# A nanobody against a HicA family toxin

The target, a bacterial HicA family toxin from a type II toxin-antitoxin system, had this sequence: MKLPRDLSGTEVARRLARHYGYRVTRTRGSHMTVTLTARGEDHQVTVPRHRDVRIGTLNAIIADVAAFLGLPKQAVCDTLFG

The starting binder, a nanobody (VHH), had this sequence: QVQLQESGGGLVQPGGSLRLSCAASGSISKINAMGWYRQAPGKQREQVATIFKNGILIYADSVKGRFTISRDNAKNTVYLQMNSLKPEDTAVYYCNAHFTLRNGEYGISWGQGTQVTVSS

Predicted complex (target, then binder):
């Protein structure tokens, strides 16, 4: 799985909003929380506000979203960055 | 290979309704998600509604309360009931599916699109 290197946390959050409906629900310091509410359940993901989100952090975000949605990680990656 | 066939588009007056269908065929082990995107002339394609295998439903804010996505698992078919249609809903609507093939490989398919036109 090939991940982009030059995405800001804001851009990651924007793509999660655009394709899956996550919304920024909290911003504190160097991090923000994006939330998707489905089936009466809130799924929250912490996204760093950095100009360049580290690849390991981006991979963890994708894995977390994929697990909640019941998708392979590659499917989420392709949707967000393909 | 998986093919998606959309149907149900057309011309309708504001306030009217349409029901879109999309049937998946091919060597599918499971469908992980199915849904709809739309694209108006000169604009980027946008997500409209998606239903996931685990029961999660996602709607774009602009269609919440007016559109309803549903699925017939026996037919590998997804439906989009579009009520209270507005001129702003005019677009080509594309079915999208994420699936696992019988050989275990993951895949994504798009339909050819169906035109929805909302006009007086």
């Amino acid at each position: 799985m090939k991940l982009p290197r030059d995405l800001s946390g804001t851009e990651v959050a924007r793509r999660l909003a655009r394709h899956y409906g996550y919304r920024v629900t909290r911003t504190r310091g160097s991090h923000m929380t994006v939330t998707l509410t489905a089936r009466g359940e809130d799924h929250q993901v912490t996204v760093p506000r950095h100009r360049d989100v580290r690849i390991g952090t981006l991979n963890a975000i994708i894995a977390d979203v994929a697990a909640f949605l019941g998708l392979p990680k590659q499917a989420v990656c392709d949707t967000l960055f393909g | 290979q998986v093919q998606l066939q959309e149907s149900g588009g057309g011309l309708v007056q504001p306030g009217g309704s349409l029901r879109l269908s999309c049937a998946a065929s091919g060597s599918i082990s499971k469908i992980n998600a199915m849904g709809w995107y739309r694209q108006a002339p000169g604009k980027q394609r946008e997500q409209v509604a998606t239903i996931f295998k685990n029961g999660i439903l996602i709607y774009a804010d602009s269609v919440k309360g007016r559109f309803t996505i549903s699925r017939d698992n026996a037919k590998n078919t997804v439906y989009l009931q579009m009520n209270s249609l507005k001129p702003e809903d005019t677009a080509v609507y594309y079915c999208n599916a994420h699936f696992t093939l019988r050989n275990g490989e993951y895949g994504i398919s798009w339909g050819q699109g169906t035109q929805v036109t909302v006009s007086s």

Residues are numbered sequentially along each chain, not by an antibody scheme. Every structure and every conclusion about binding here came from computation, not measurement.

The site was largely helical. The binder's framework met the target's Arg18, His19 and Arg23. Its CDR2 loop covered a mostly hydrophobic patch formed by the target's Tyr20, Ala38, Phe68, Leu69 and Leu71, with Arg39 alongside, while CDR3 lay against the target's Gln74, Ala75 and Asp78.

In each round, a script made one replacement in the reference, meaning the best design so far, and the two were compared. The starting nanobody was the first reference.

## CDR2 and the hydrophobic patch

The first round put tyrosine in place of the binder's Ile56, which had packed against the target's Ala38, Arg39, Phe68 and Leu69. When the variant was examined for binding, the prediction was a large loss relative to the reference. No reliable bound arrangement emerged, so there were no new contacts to inspect. Isoleucine probably fitted this space closely, leaving little room for a long aromatic side chain with a polar tip.

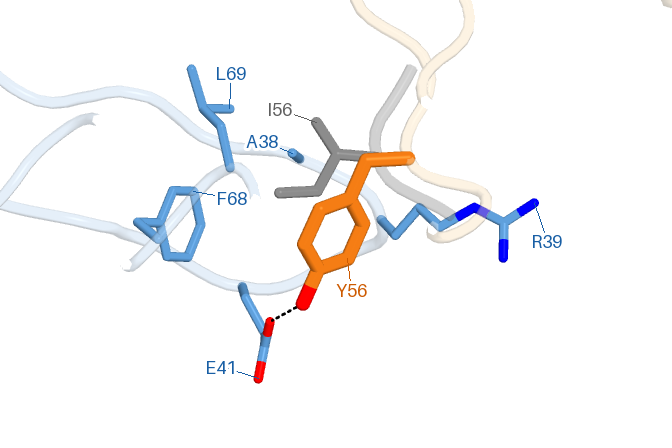
Tyrosine in place of Ile56 near the target's Ala38, Arg39, Phe68 and Leu69, with the old side chain gray, the new one orange and target residues blue. These views use one predicted model apiece and draw its polar contacts as dashes; the text follows the consensus of the predictions, so the two can differ.

Next came leucine in place of the binder's Ile58, which had rested against the target's Tyr20. The model estimated that binding was essentially unchanged, and the reference stayed. Leucine kept the Tyr20 contact and also reached the target's Leu36, while the binder's Asn54 lost its backbone hydrogen bond to the target's Arg39. These changes may have offset each other.

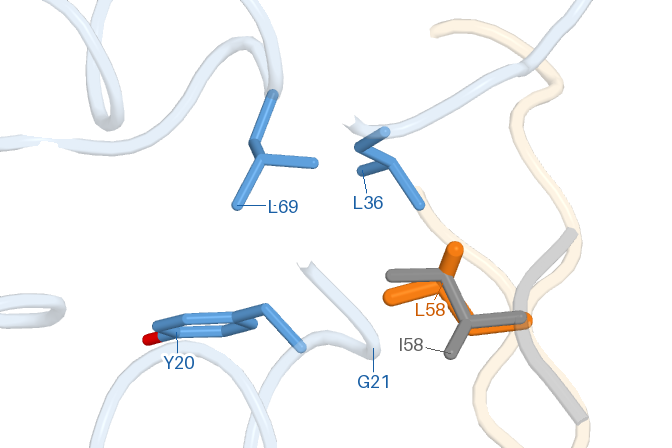
Leucine in place of Ile58, with the target's Tyr20, Gly21, Leu36 and Leu69.

Phenylalanine was then put in place of the binder's Gly55, which had only grazed the target's Arg39. This was a predicted loss for binding. The ring likewise did no more than brush Arg39, so contacts did not explain the result. Glycine can adopt backbone angles that strain other residues, and this loop may have needed that freedom.

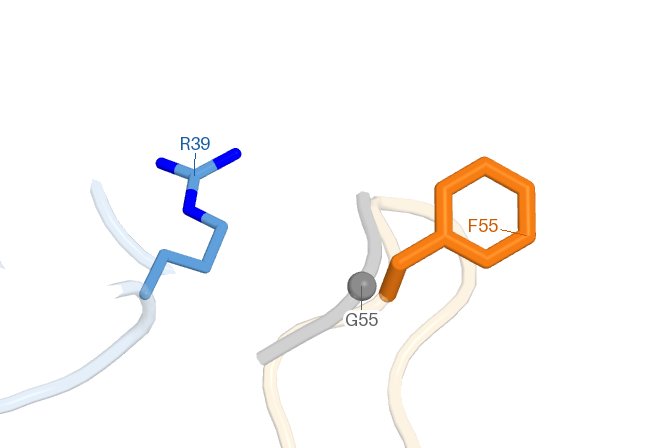
Phenylalanine in place of Gly55, beside the target's Arg39.

The following round tried valine in place of the binder's Ile58, the neighbor of the target's Tyr20. The computed call was that binding went down. Valine touched the target's Leu36 but no longer Tyr20. The framework contacts shifted too: the binder's Gln44 gained a hydrogen bond to the target's Arg14, and Gln47 took over from Arg45 in backbone bonding to the target's Arg18. Since isoleucine and leucine both reached Tyr20, valine was probably a carbon too small.

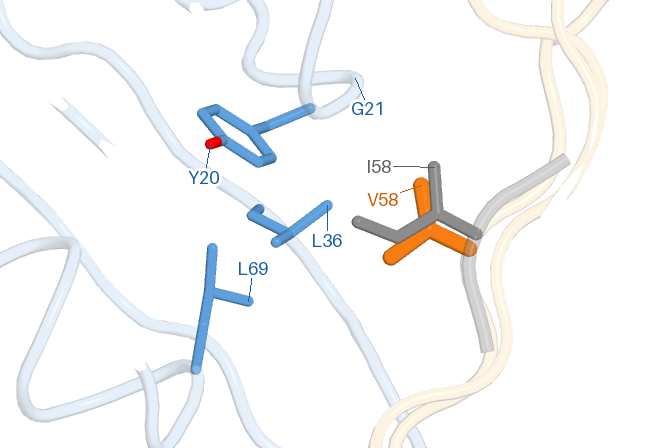
Valine in place of Ile58, with the target's Tyr20, Gly21, Leu36 and Leu69.

Lysine was tried in place of the binder's Asn54, which had made a backbone hydrogen bond with the target's Arg39 and bonded to the backbone of its Phe68 and Leu69. When this was modeled, the complex was strongly destabilized, and no convincing placement of the binder was found. A long, flexible side chain probably could not reproduce the geometry of the short amide, and its positive charge may have been unwelcome near Arg39.

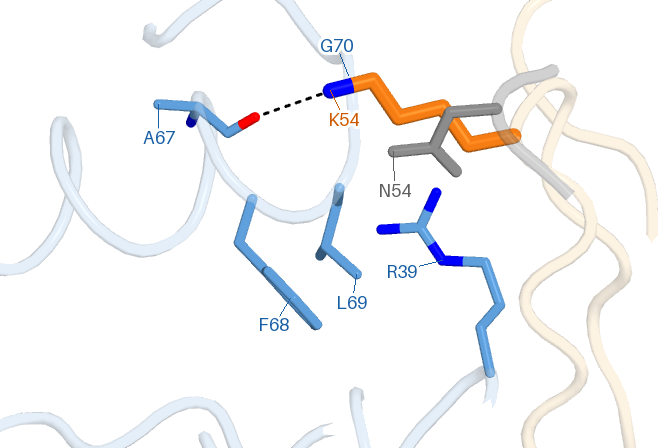
Lysine in place of Asn54, near the target's Arg39, Phe68, Leu69 and Gly70.

Then came alanine in place of the binder's Phe52, whose ring had lain against the target's Tyr20, Leu69 and Leu71. With alanine in the sequence, predicted affinity was far lower, and the model could not settle on a complex. A methyl group covers much less greasy surface than a ring, so the replacement likely removed a central hydrophobic anchor.

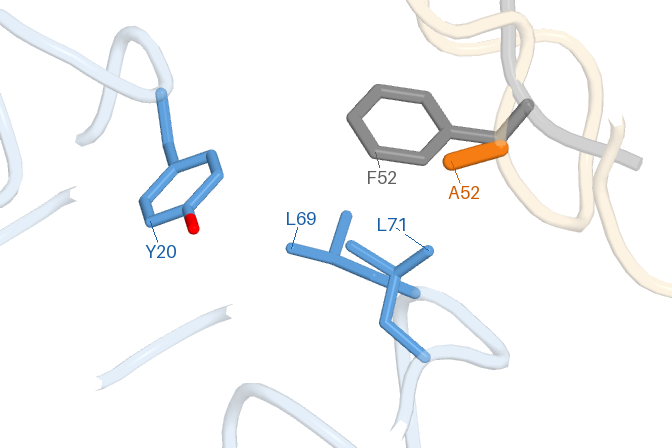
Alanine in place of Phe52, with the target's Tyr20, Leu69 and Leu71.

## CDR3 beside Ala75

The next variant carried leucine in place of the binder's His98, which had sat against the target's Ala75. Its predicted binding was on a par with the reference, which was retained. Leucine touched both Ala75 and the target's Leu71, but the binder's Ile108 lost contact with the target's Asp78. The position seemed to accept a nonpolar side chain without net benefit.

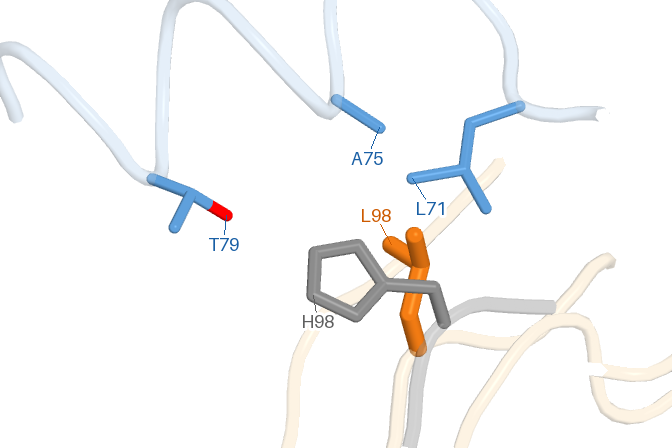
Leucine in place of His98, with the target's Leu71, Ala75 and Thr79.

## CDR2 from Gly55 to Leu57

Isoleucine was put in place of the binder's Leu57, which had no lasting contact with the target. The model estimated that this boosted binding, and the variant became the reference. Isoleucine made no lasting contact either, so any explanation was indirect. A hydrophobic side chain branched close to the backbone may have steadied the segment presenting Ile56 and Ile58.

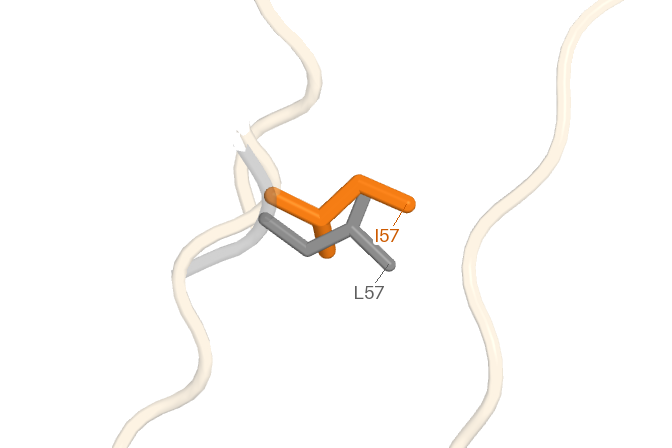
Isoleucine in place of Leu57, with no target residue near enough to draw.

Threonine then went in place of the binder's new Ile57, which had stood clear of the target. It was a loss for computed binding, so Ile57 was kept. Threonine also stayed out of contact. It branches at the same carbon as isoleucine but is smaller and polar, suggesting that branching alone was insufficient and that hydrophobic bulk mattered too.

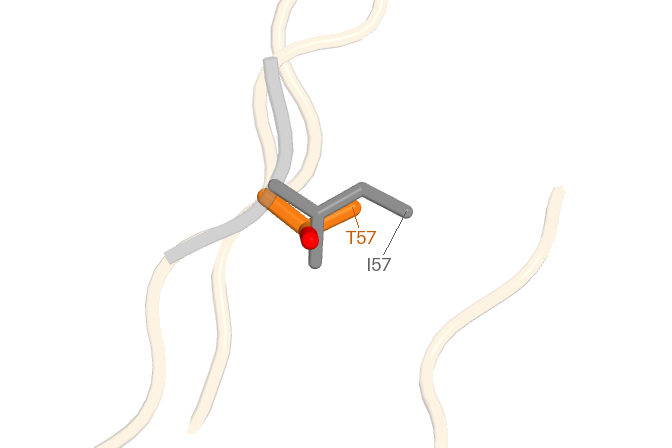
Threonine in place of Ile57, with no target residue near enough to draw.

Another round placed tryptophan at the binder's Gly55, which had skimmed the target's Arg39. Here the model's call was weaker binding. Despite its size, tryptophan hardly met Arg39. As with phenylalanine, the loop apparently gave up glycine's freedom and received no useful packing in return.

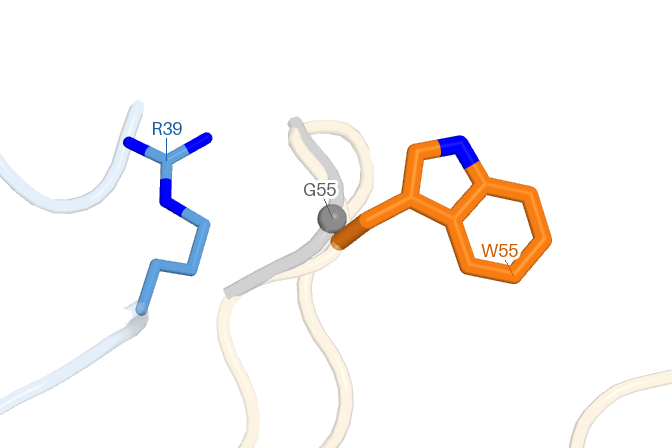
Tryptophan in place of Gly55, beside the target's Arg39.

Proline was also tried in place of the binder's Gly55, with its glancing contact to the target's Arg39. The modeled complex was greatly destabilized. Proline kept no persistent contact with the target. Its ring locks the backbone and removes the amide hydrogen, so its larger penalty supported the inference that backbone shape mattered most here.

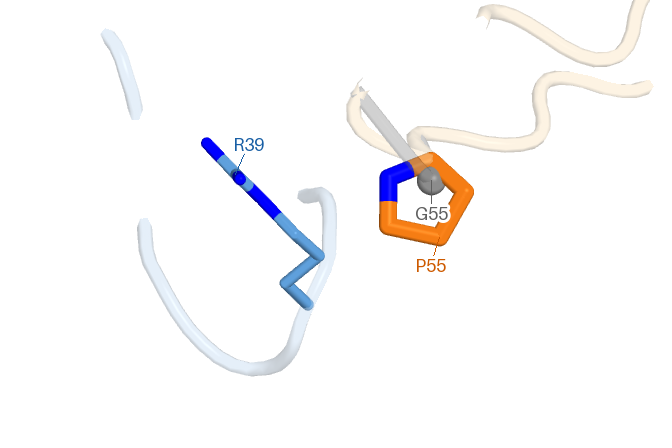
Proline in place of Gly55, beside the target's Arg39.

Valine followed in place of the binder's Ile56, which had nestled among the target's Ala38, Arg39, Phe68 and Leu69. Once valine was present, the expected affinity was lower. Only the Arg39 contact remained. Taken with tyrosine, this suggested a narrow size window, with valine underfilling a space that an aromatic ring overfilled.

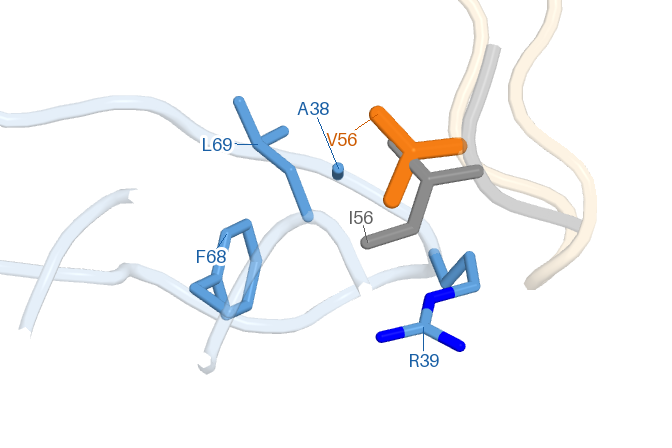
Valine in place of Ile56, with the target's Ala38, Arg39, Phe68 and Leu69.

## CDR3 and CDR1 from Pro72 to Asp78

Serine was put in place of the binder's Ile108, which had pressed against the target's Asp78. Examined for binding, this variant showed a large predicted gain and became the reference, carrying Ile57 with it. Serine made only marginal contact with Asp78, so new contacts did not account for the gain. A carboxylate prefers water or hydrogen-bond donors, and removing a bulky hydrocarbon neighbor may have relieved crowding and let it stay solvated.

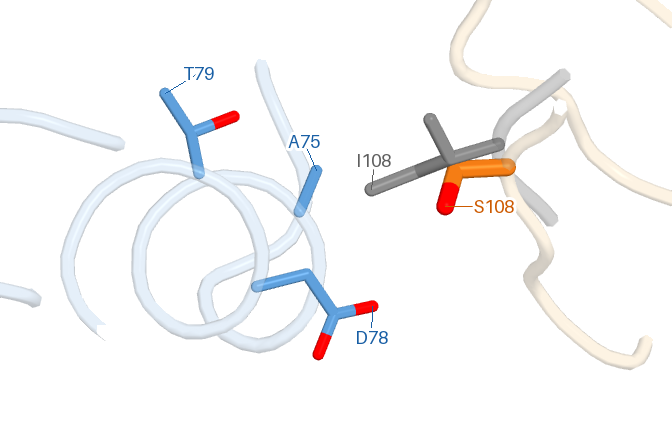
Serine in place of Ile108, with the target's Ala75, Asp78 and Thr79.

In CDR1, tyrosine went in place of the binder's Asn32, which had touched the target's Pro72. The model estimated stronger binding, and Tyr32 joined Ile57 and Ser108 in the reference. The contact partner was still Pro72. Aromatic rings often stack well on proline, so tyrosine probably offered a broader, better-matched surface than the small amide.

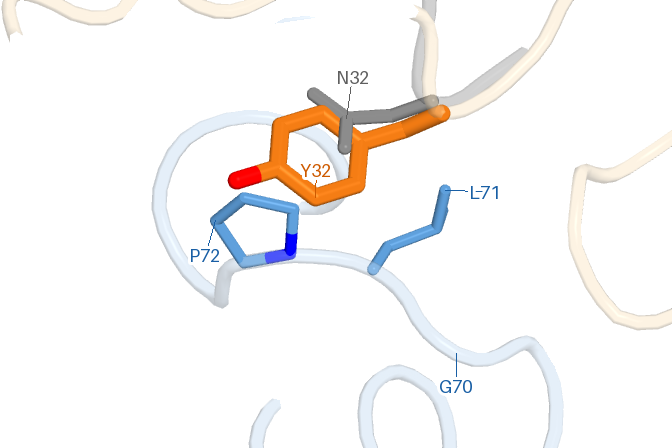
Tyrosine in place of Asn32, with the target's Gly70, Leu71 and Pro72.

Leucine was then tried in place of the binder's Tyr106, which packed against the target's Gln74 and Ala75 and, in this reference, hydrogen-bonded to its Asp78. The replacement was a predicted loss for binding. Leucine touched the target's Pro72 and Gln74 but gave up Ala75 and the hydrogen bond. The position likely benefited from combining a ring with a hydroxyl, although this round could not separate the two.

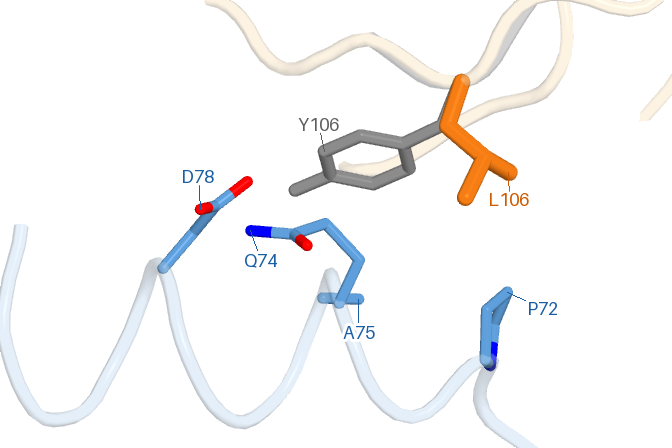
Leucine in place of Tyr106, with the target's Pro72, Gln74, Ala75 and Asp78.

## CDR2 against the target's backbone

Glutamine was put in place of the binder's Asn54, the hydrogen-bonding partner of the target's Arg39, Phe68 and Leu69. The computed call was that binding fell. Glutamine still bonded to the backbone of Phe68 and Leu69, but the backbone bond with Arg39 disappeared. Keeping the amide probably explained why it fared less badly than lysine, while its extra methylene may have nudged the loop out of position.

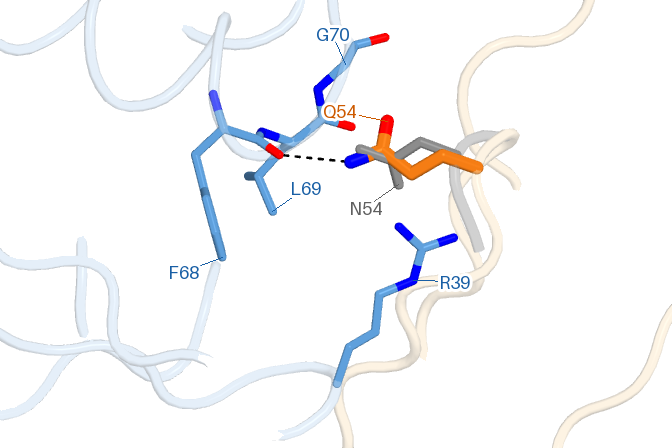
Glutamine in place of Asn54, with the target's Arg39, Phe68, Leu69 and Gly70.

## The assembled interface

The best design overall carried tyrosine in place of Asn32, isoleucine in place of Leu57 and serine in place of Ile108. Its predicted binding was far better than that of the starting nanobody, and its interface was modeled with confidence.

Its sequence was: QVQLQESGGGLVQPGGSLRLSCAASGSISKIYAMGWYRQAPGKQREQVATIFKNGIIIYADSVKGRFTISRDNAKNTVYLQMNSLKPEDTAVYYCNAHFTLRNGEYGSSWGQGTQVTVSS

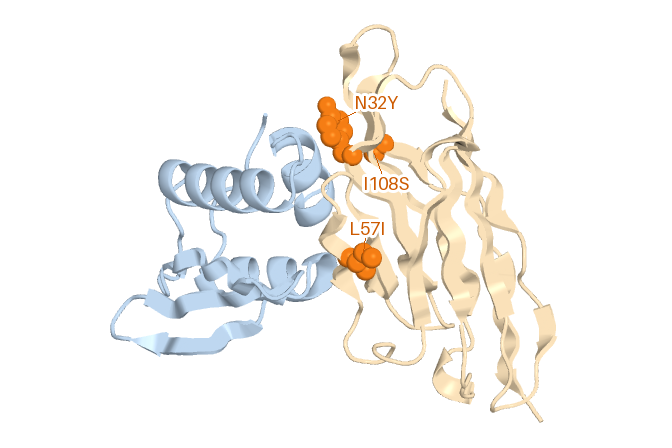
The whole final complex, with the target pale blue, the binder pale orange and the side chains that differ from the start as orange spheres.

In this model, the binder's Ser108 and Tyr106 both hydrogen-bonded to the target's Asp78, and His98 bonded to the target's Thr79. The binder's Tyr37 and Arg45 kept their hydrogen bonds to the target's His19 and Arg18, respectively, although no round probed the framework.

## What this target wants from a binder

The predictions favored a closely fitted CDR2. On the binder, that meant a large hydrophobic ring at position 52 against the target's Tyr20, Leu69 and Leu71, a short amide at 54 for backbone hydrogen bonds, and isoleucine at 56. Position 58 needed enough reach for the target's Tyr20, which isoleucine or leucine supplied. Glycine at 55 and isoleucine at 57 were preferred, probably for shaping the loop.

Elsewhere on the binder, the predictions favored tyrosine at 32 against the target's Pro72, and tyrosine at 106 with a small polar residue at 108 beside the target's Asp78. Position 98 tolerated histidine or leucine. They argued against shrinking the side chains at 52, 56 or 58, enlarging those at 54 or 56, putting aromatics or proline at 55, using threonine at 57, and placing purely hydrocarbon side chains at 106 or 108.